Scientist: An arginine stands out on a loop beside the prolines and other nonpolar residues of this site on Naegleria vacuolar protein-sorting-associated protein 25.

The target sequence is: MSKSSKAIDFPTFYNLPPFYSLQPVLETREKQSKLWSEVILKYCEHERKFVIVIAEEEGKLFSNSTINRKLNREAIYYFLDDLVAKERGEWLDKKSKESIYIYWKTPMEWADKIQKWVDDSGVSNTVCTFFELLEGETGEGTEFHGMNKDIFKKALKLLEKRGKAEMFQSGDNEGVKFL

The starting minibinder is: GEEEIIKKLDSELFQIFVEIEEKAETLEELRRLLLKLLDIYDKNSDASEEIKKIIKILIKMVRKKMKEALKSR

Here is the predicted structure of the unmutated complex.
């Protein structure tokens, strides 16, 4: 299932102009950041966006043409750094901070979903390629079909720690044996 | 100047928004916030249209929350 055909239903405060100004009082800013985290996670889930590229989203998520307001870069970094601190975001490159994984579902939650699918579909003791699971018919209809490969591998690593999976690479083929 | 005043009022209005969303629990508290917003609106009748729009949005939010509280049993 791809992203919804309906426009995202942002909360009322998304259209409140002061929401776009980094608040000077720390207590208020912490609450502002909580609300931005909720918006970012909701947006990414709705759009099935696993990675935010800041340059791309400056004019989309972080801008509101209805009220003619947008976040500046300082605010964007503040709110995204806060998501990282909450373990709901992870910079692809901590030095450049150009792109960030957004965990609207965490790798742990994905691991749980994958494990349940393995149990329900009876594929224990079978070998699957990442392509079969993410793009092919084997994973078709699952919540993880079309998932970002890096995040998928993070989820599989958690399954390995549980003794439920064993990742492998044979030439250019990456895959997993579910146990 | 005018930009500084708008920034202070902008921040003050956001603090009121947070109070509406996070702290006000009773109809009495919500009515107090509504009266505060109406007072700010009245005292800033010469303010920019943007400030007035922010205040109107907050008034709508308070009234919506009051209606929801009345419907909750």

How does the binder sit on the site?

Colleague: Its first and third helices face the target. All the structures and binding changes here are computed by modelling each variant's interface, and none is measured.

Scientist: Assuming the I54K variant were built, would it be expected to beat the starting design?

Colleague: Probably not; it would fall far short. Binder Ile54, on the third helix, rests against target Pro17 and Pro18. With lysine, the model finds no reliable bound arrangement, presumably because proline rings offer nothing to offset a buried charge.

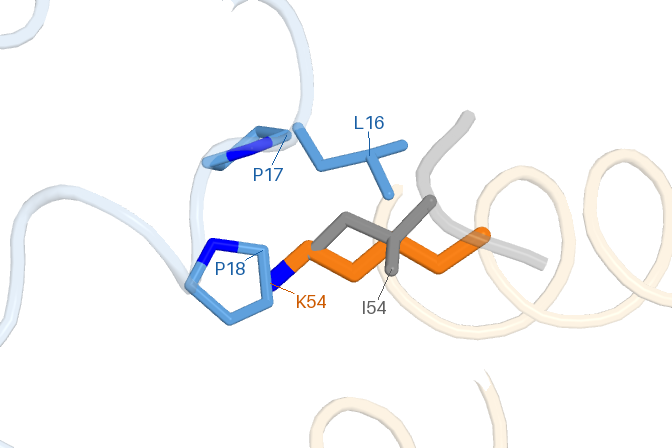
I54K beside target Leu16, Pro17 and Pro18, with the old side chain gray, the new one orange and target residues blue. Throughout, dashed lines are the polar contacts of just the one model drawn; some don't hold up in repeat predictions, and the text doesn't count them.

Scientist: For Q15E/V18I, on the first helix, which way does predicted binding move?

Colleague: Upward, so both substitutions carry forward. Glu15 adds a hydrogen bond to target Thr28, which glutamine only leaned against, and the larger Ile18 keeps valine's contact with target Lys31. Salt bridges also appear from binder Asp10 to target Arg69 and binder Glu22 to target Lys31. Neither substitution can take sole credit.

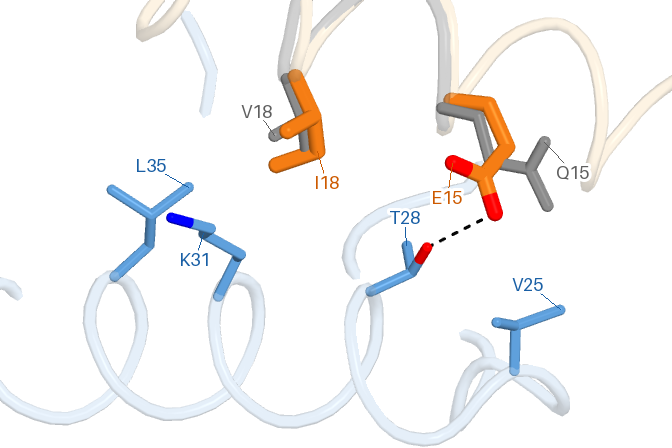
Q15E/V18I near target Val25, Thr28, Lys31 and Leu35.

Scientist: Is E15L a predicted improvement over that new running best?

Colleague: No, it's a step backward. Leucine still touches target Thr28 but cannot hydrogen-bond to its hydroxyl, and binder Asp10 loses its bridge to target Arg69. A polar partner seems to suit this threonine better.

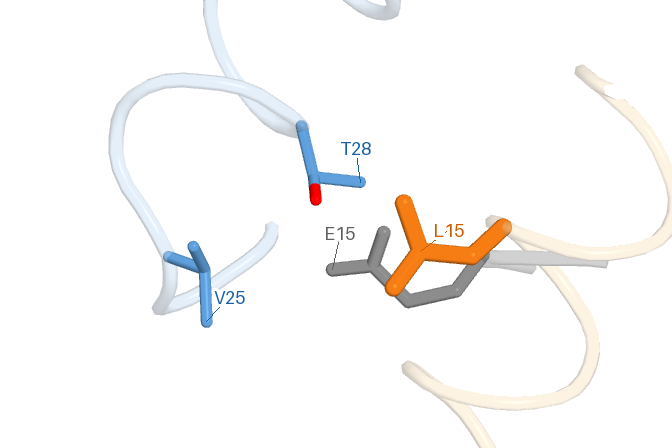
E15L beside target Val25 and Thr28.

Scientist: Would E22W, farther along the first helix, be expected to beat the running best?

Colleague: Probably not; it would fall short. Tryptophan lies against target Lys31 and reaches Leu35, but gives up glutamate's salt bridge to that lysine. Binder Asp10's bridge goes too. The extra nonpolar contact apparently doesn't repay the lost charge pairing.

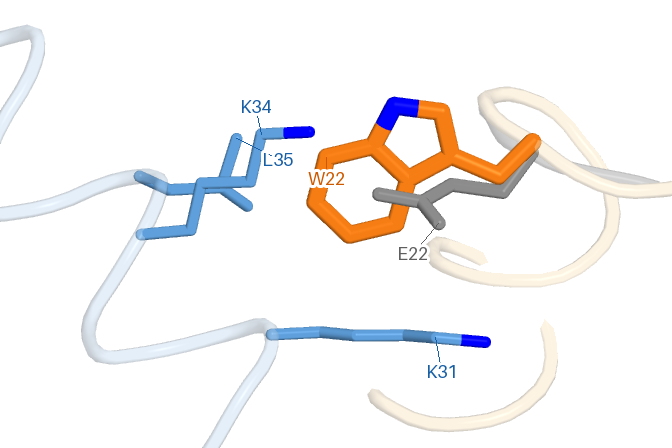
E22W with target Lys31, Lys34 and Leu35.

Scientist: What direction does predicted binding take with F14S/E50Y?

Colleague: Sharply downward. Binder Phe14, on the first helix, nestles among target Leu16, Pro18, Phe19, Gln23, Thr28 and Gln32, while Glu50, on the third, pairs with target Arg69. The variant has no dependable docked position. Losing the ring, the charge or both could be responsible.

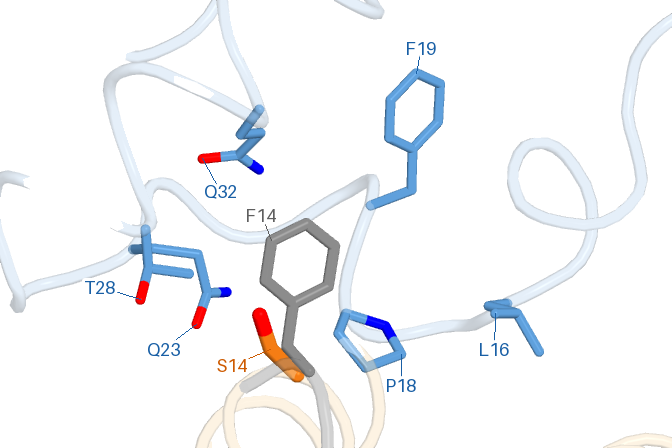
F14S, from F14S/E50Y, among target Leu16, Pro18, Phe19, Gln23, Thr28 and Gln32.

Scientist: Does the model rate F17L/E50G as an improvement?

Colleague: No, it's a large step backward. Binder Phe17, on the first helix, covers target Phe13, Leu16 and Leu35. Leucine is smaller, while glycine removes the pairing with target Arg69 and tends to loosen helices. No convincing complex emerges, and the two effects can't be separated.

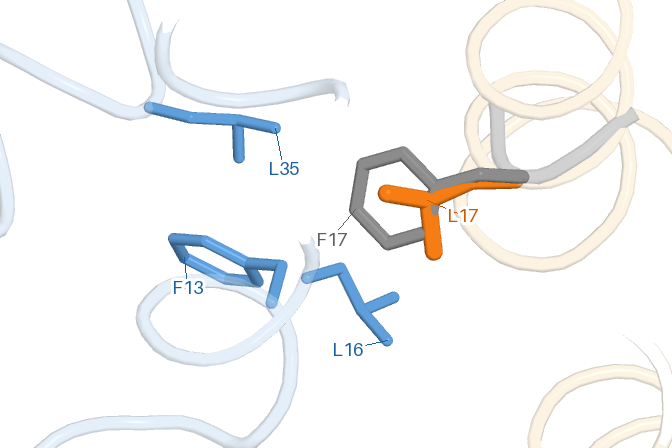
F17L, from F17L/E50G, facing target Phe13, Leu16 and Leu35.

Scientist: If F14H were built, should we expect it to outdo the running best?

Colleague: Probably not; it would fall well short. The model can't place this variant with confidence. Histidine keeps a ring but is smaller and more polar than phenylalanine, which likely suits target Leu16, Pro18 and Phe19 poorly. Here a change at position 14 is damaging by itself.

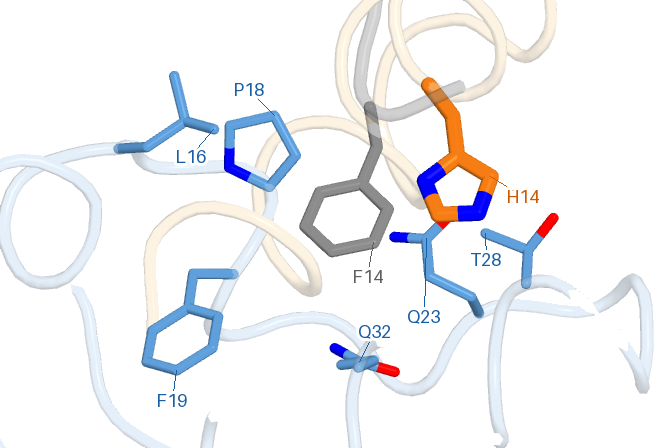
F14H laid onto the earlier design's pose, among target Leu16, Pro18, Phe19, Gln23, Thr28 and Gln32.

Scientist: For D10E, on the first helix, which way does the prediction go?

Colleague: Upward: modelled binding improves, and Glu10 joins the running best. Aspartate touches target Pro18 and bridges to Arg69; glutamate keeps only the bridge. Its longer side chain may reach the arginine more comfortably, though the contacts alone don't explain the gain.

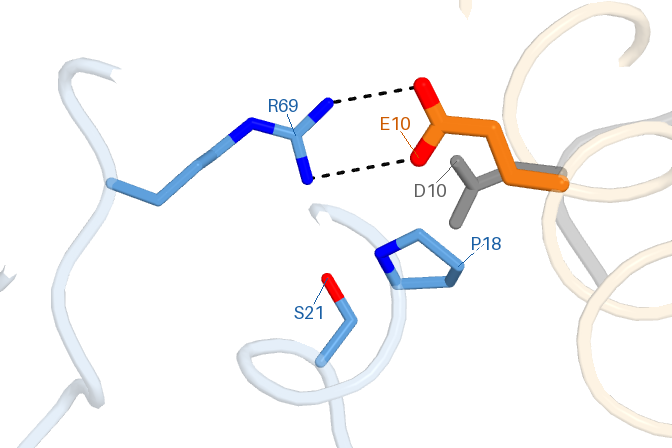
D10E near target Pro18, Ser21 and Arg69.

Scientist: Is I54V predicted to improve on that?

Colleague: No, it's a big step backward. Valine keeps isoleucine's contact with target Pro17 but misses Pro18, and binder Leu58 comes away from target Leu16. Taken with the lysine result, this suggests the position needs both nonpolar character and enough reach.

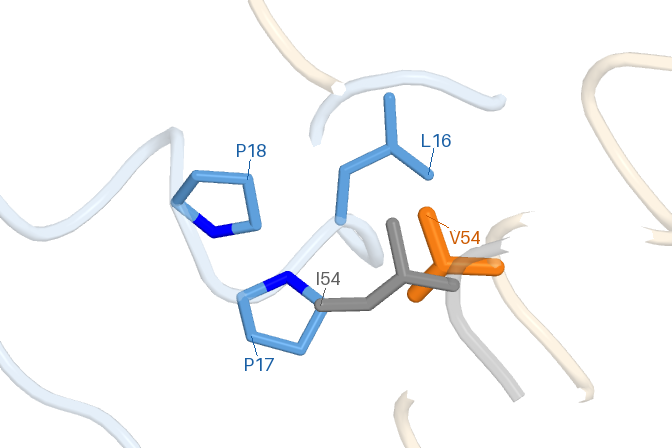
I54V beside target Leu16, Pro17 and Pro18.

Scientist: Would L58M, on the third helix, be expected to beat the running best?

Colleague: Probably not; it would fall short. Both side chains meet target Leu16, so the contacts leave the drop unexplained. Branched leucine may simply fit more snugly than flexible methionine.

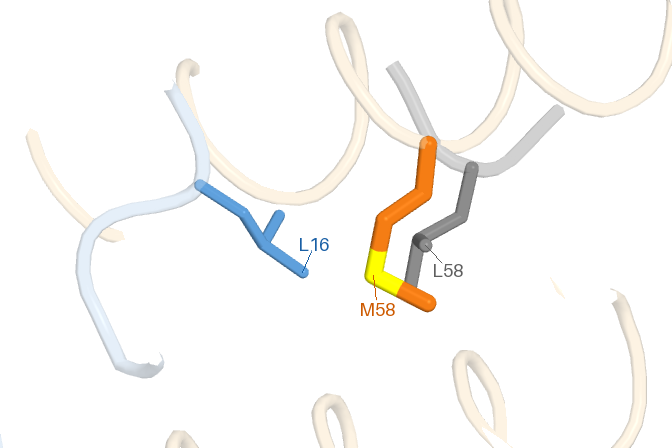
L58M against target Leu16.

Scientist: Where does I18E/E22W take predicted binding?

Colleague: Steeply downward. Glu18 keeps isoleucine's contact with target Lys31 and hydrogen-bonds to Thr28, but sits near the like charge of target Glu27. Trp22 again trades its salt bridge for contact with target Leu35. Binder Lys23 gains a bridge to Glu27, yet binder Phe17 loses target Leu35 and binder Leu58 loses target Leu16. Repulsion may add to tryptophan's cost, but I18E isn't tested alone.

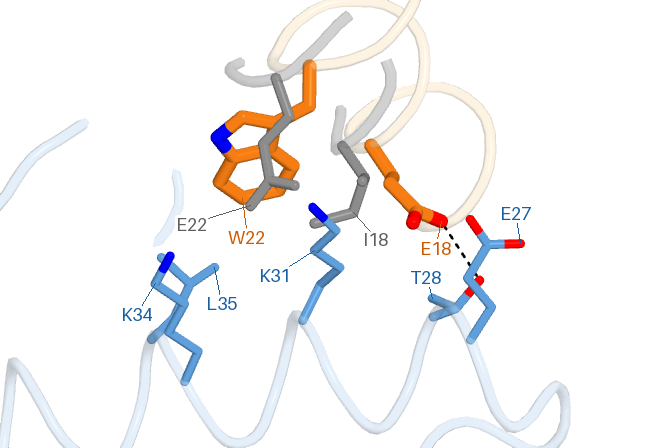
I18E/E22W with target Glu27, Thr28, Lys31, Lys34 and Leu35.

Scientist: Is F17L/E22D an improvement in the model?

Colleague: No, it's a major step backward. Leu17 holds target Phe13 and Leu16 but lets go of Leu35. Asp22 only grazes target Lys31 and Lys34, without glutamate's salt bridge, and binder Leu58 loses target Leu16. Both replacements may be too short, though their shares of the loss are unknown.

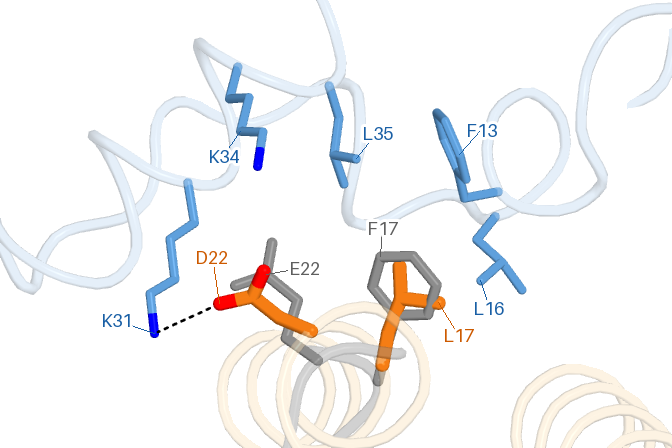
F17L/E22D with target Phe13, Leu16, Lys31, Lys34 and Leu35.

Scientist: Assuming K8R were built, would its predicted binding beat the running best?

Colleague: Probably not; they'd be about even, so lysine stays. Neither side chain makes lasting contact with the target from this spot on the first helix, and the charge is unchanged.

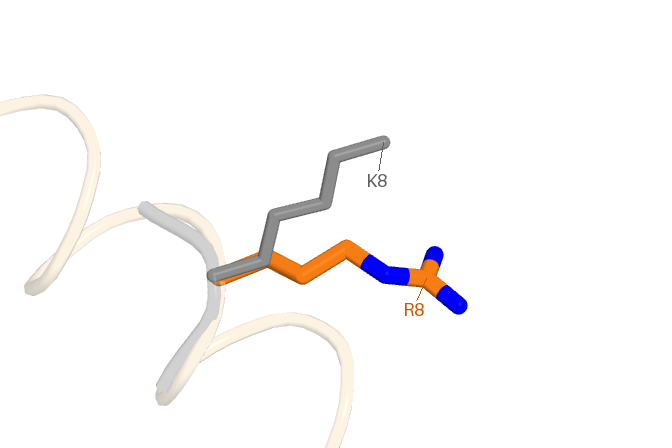
K8R, with no target residue close enough to be drawn.

Scientist: And the direction of computed binding for E15M?

Colleague: Downward. In the running best's current model, Glu15 simply rests on target Thr28, as methionine does, so the contacts show no cause. Since leucine also loses here, I infer a preference for a polar or acidic side chain.

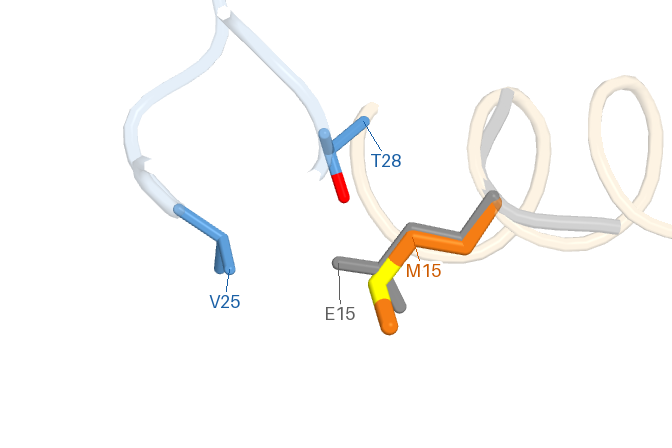
E15M beside target Val25 and Thr28.

Scientist: Does I57H, on the third helix, count as a predicted improvement?

Colleague: No, it's a step backward. Histidine keeps isoleucine's contact with target Leu16, but binder Ile54 loses target Pro18 and binder Leu58 loses Leu16. Binder Lys23 gains a bridge to target Glu27, which apparently doesn't compensate. The polar ring may disturb its neighbors' packing.

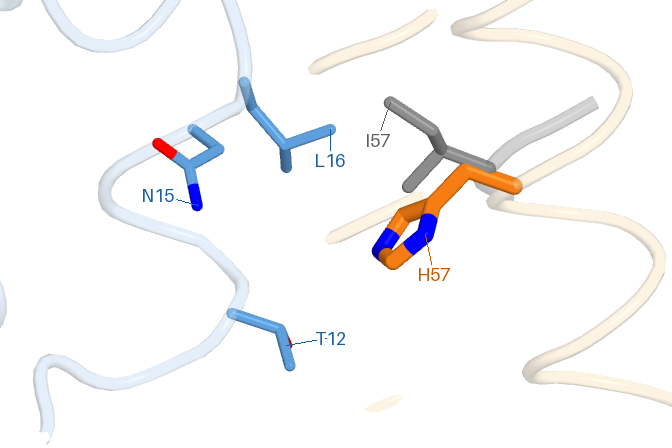
I57H near target Thr12, Asn15 and Leu16.

Scientist: Would I57L be expected to come out ahead of the running best?

Colleague: Probably not; they'd be roughly level, and isoleucine stays. Leucine retains target Leu16 and also touches Thr12, without evident benefit. Either branched, nonpolar side chain seems acceptable here.

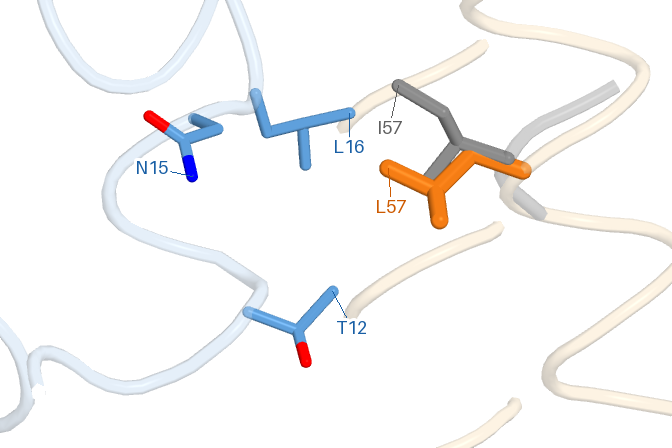
I57L near target Thr12, Asn15 and Leu16.

Scientist: For F14D, which way does modelled binding shift?

Colleague: Far downward. Phenylalanine's contacts with target Pro18, Phe19, Gln23, Thr28 and Gln32 give way to no trustworthy placement at all. A small, charged side chain probably leaves this hollow unfilled and is costly to bury, consistent with histidine's poor showing.

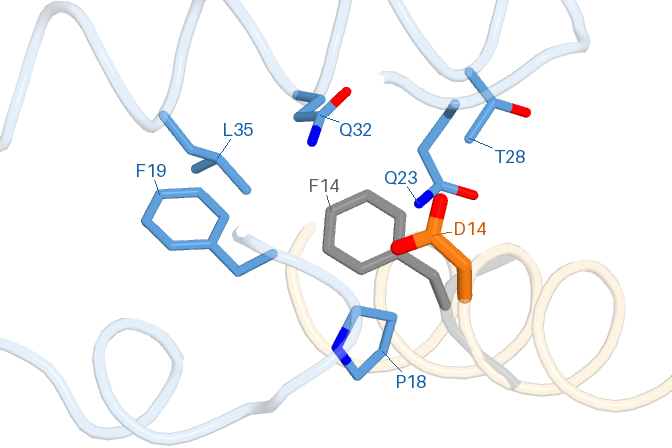
F14D laid onto the earlier design's pose, among target Pro18, Phe19, Gln23, Thr28, Gln32 and Leu35.

Scientist: Is S11Y, on the first helix, a predicted improvement?

Colleague: Yes, and it carries forward. Serine hydrogen-bonds to target Gln23 and touches Pro24. Tyrosine gives up that bond and lies against both residues, while binder Met61 picks up target Phe13. Covering this loop with a broad ring seems worth more than serine's hydrogen bond.

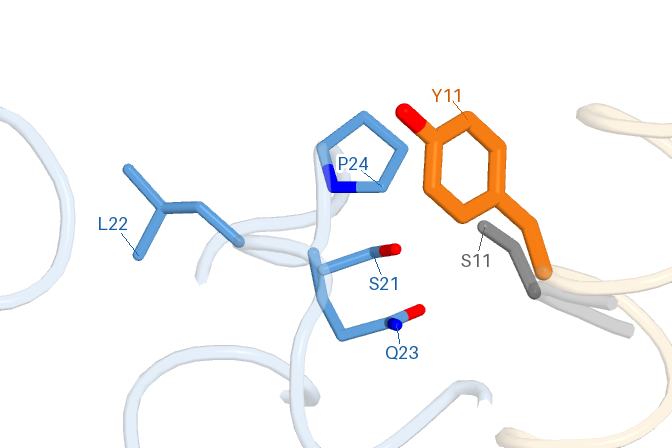
S11Y beside target Ser21, Leu22, Gln23 and Pro24.

Scientist: Which design comes out best overall?

Colleague: The one carrying D10E/S11Y/Q15E/V18I. Its predicted binding is far better than the starting design's, and its interface is modelled with confidence.

Its sequence is: GEEEIIKKLEYELFEIFIEIEEKAETLEELRRLLLKLLDIYDKNSDASEEIKKIIKILIKMVRKKMKEALKSR

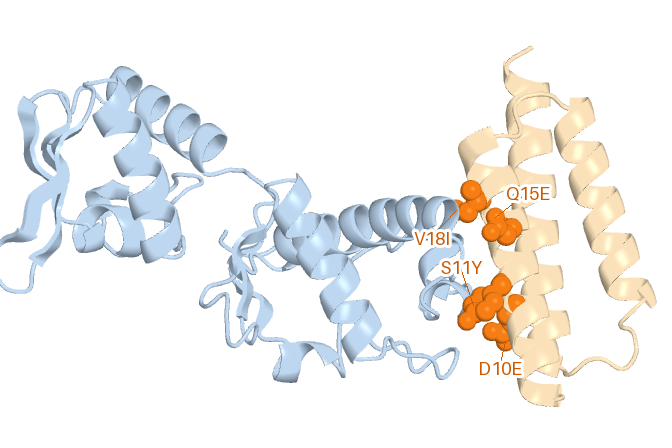
The whole final complex, with the target pale blue, the binder pale orange and side chains that differ from the start as orange spheres.

Scientist: So what does this target want from a binder?

Colleague: The predictions favor a closely fitted nonpolar center. That means binder Phe14 in the hollow by target Pro18 and Phe19, Ile54 across target Pro17 and Pro18, and Leu58 plus isoleucine or leucine at 57 against target Leu16. Binder Phe17, Ile18 and Met61 extend that surface, though their individual contributions aren't isolated.

Around it, they favor Tyr11 over the target's Gln23 and Pro24, and glutamates at binder positions 10, 15 and 22, facing target Arg69, Thr28 and Lys31 respectively. Binder Glu50 also pairs with Arg69 but is never changed alone.

They disfavor polar or shortened side chains in the center, methionine at 58, and nonpolar replacements for Glu15 or Glu22. An acid near target Glu27 is suspect too, and extra contacts appear to be a poor trade when they cost central packing or a salt bridge.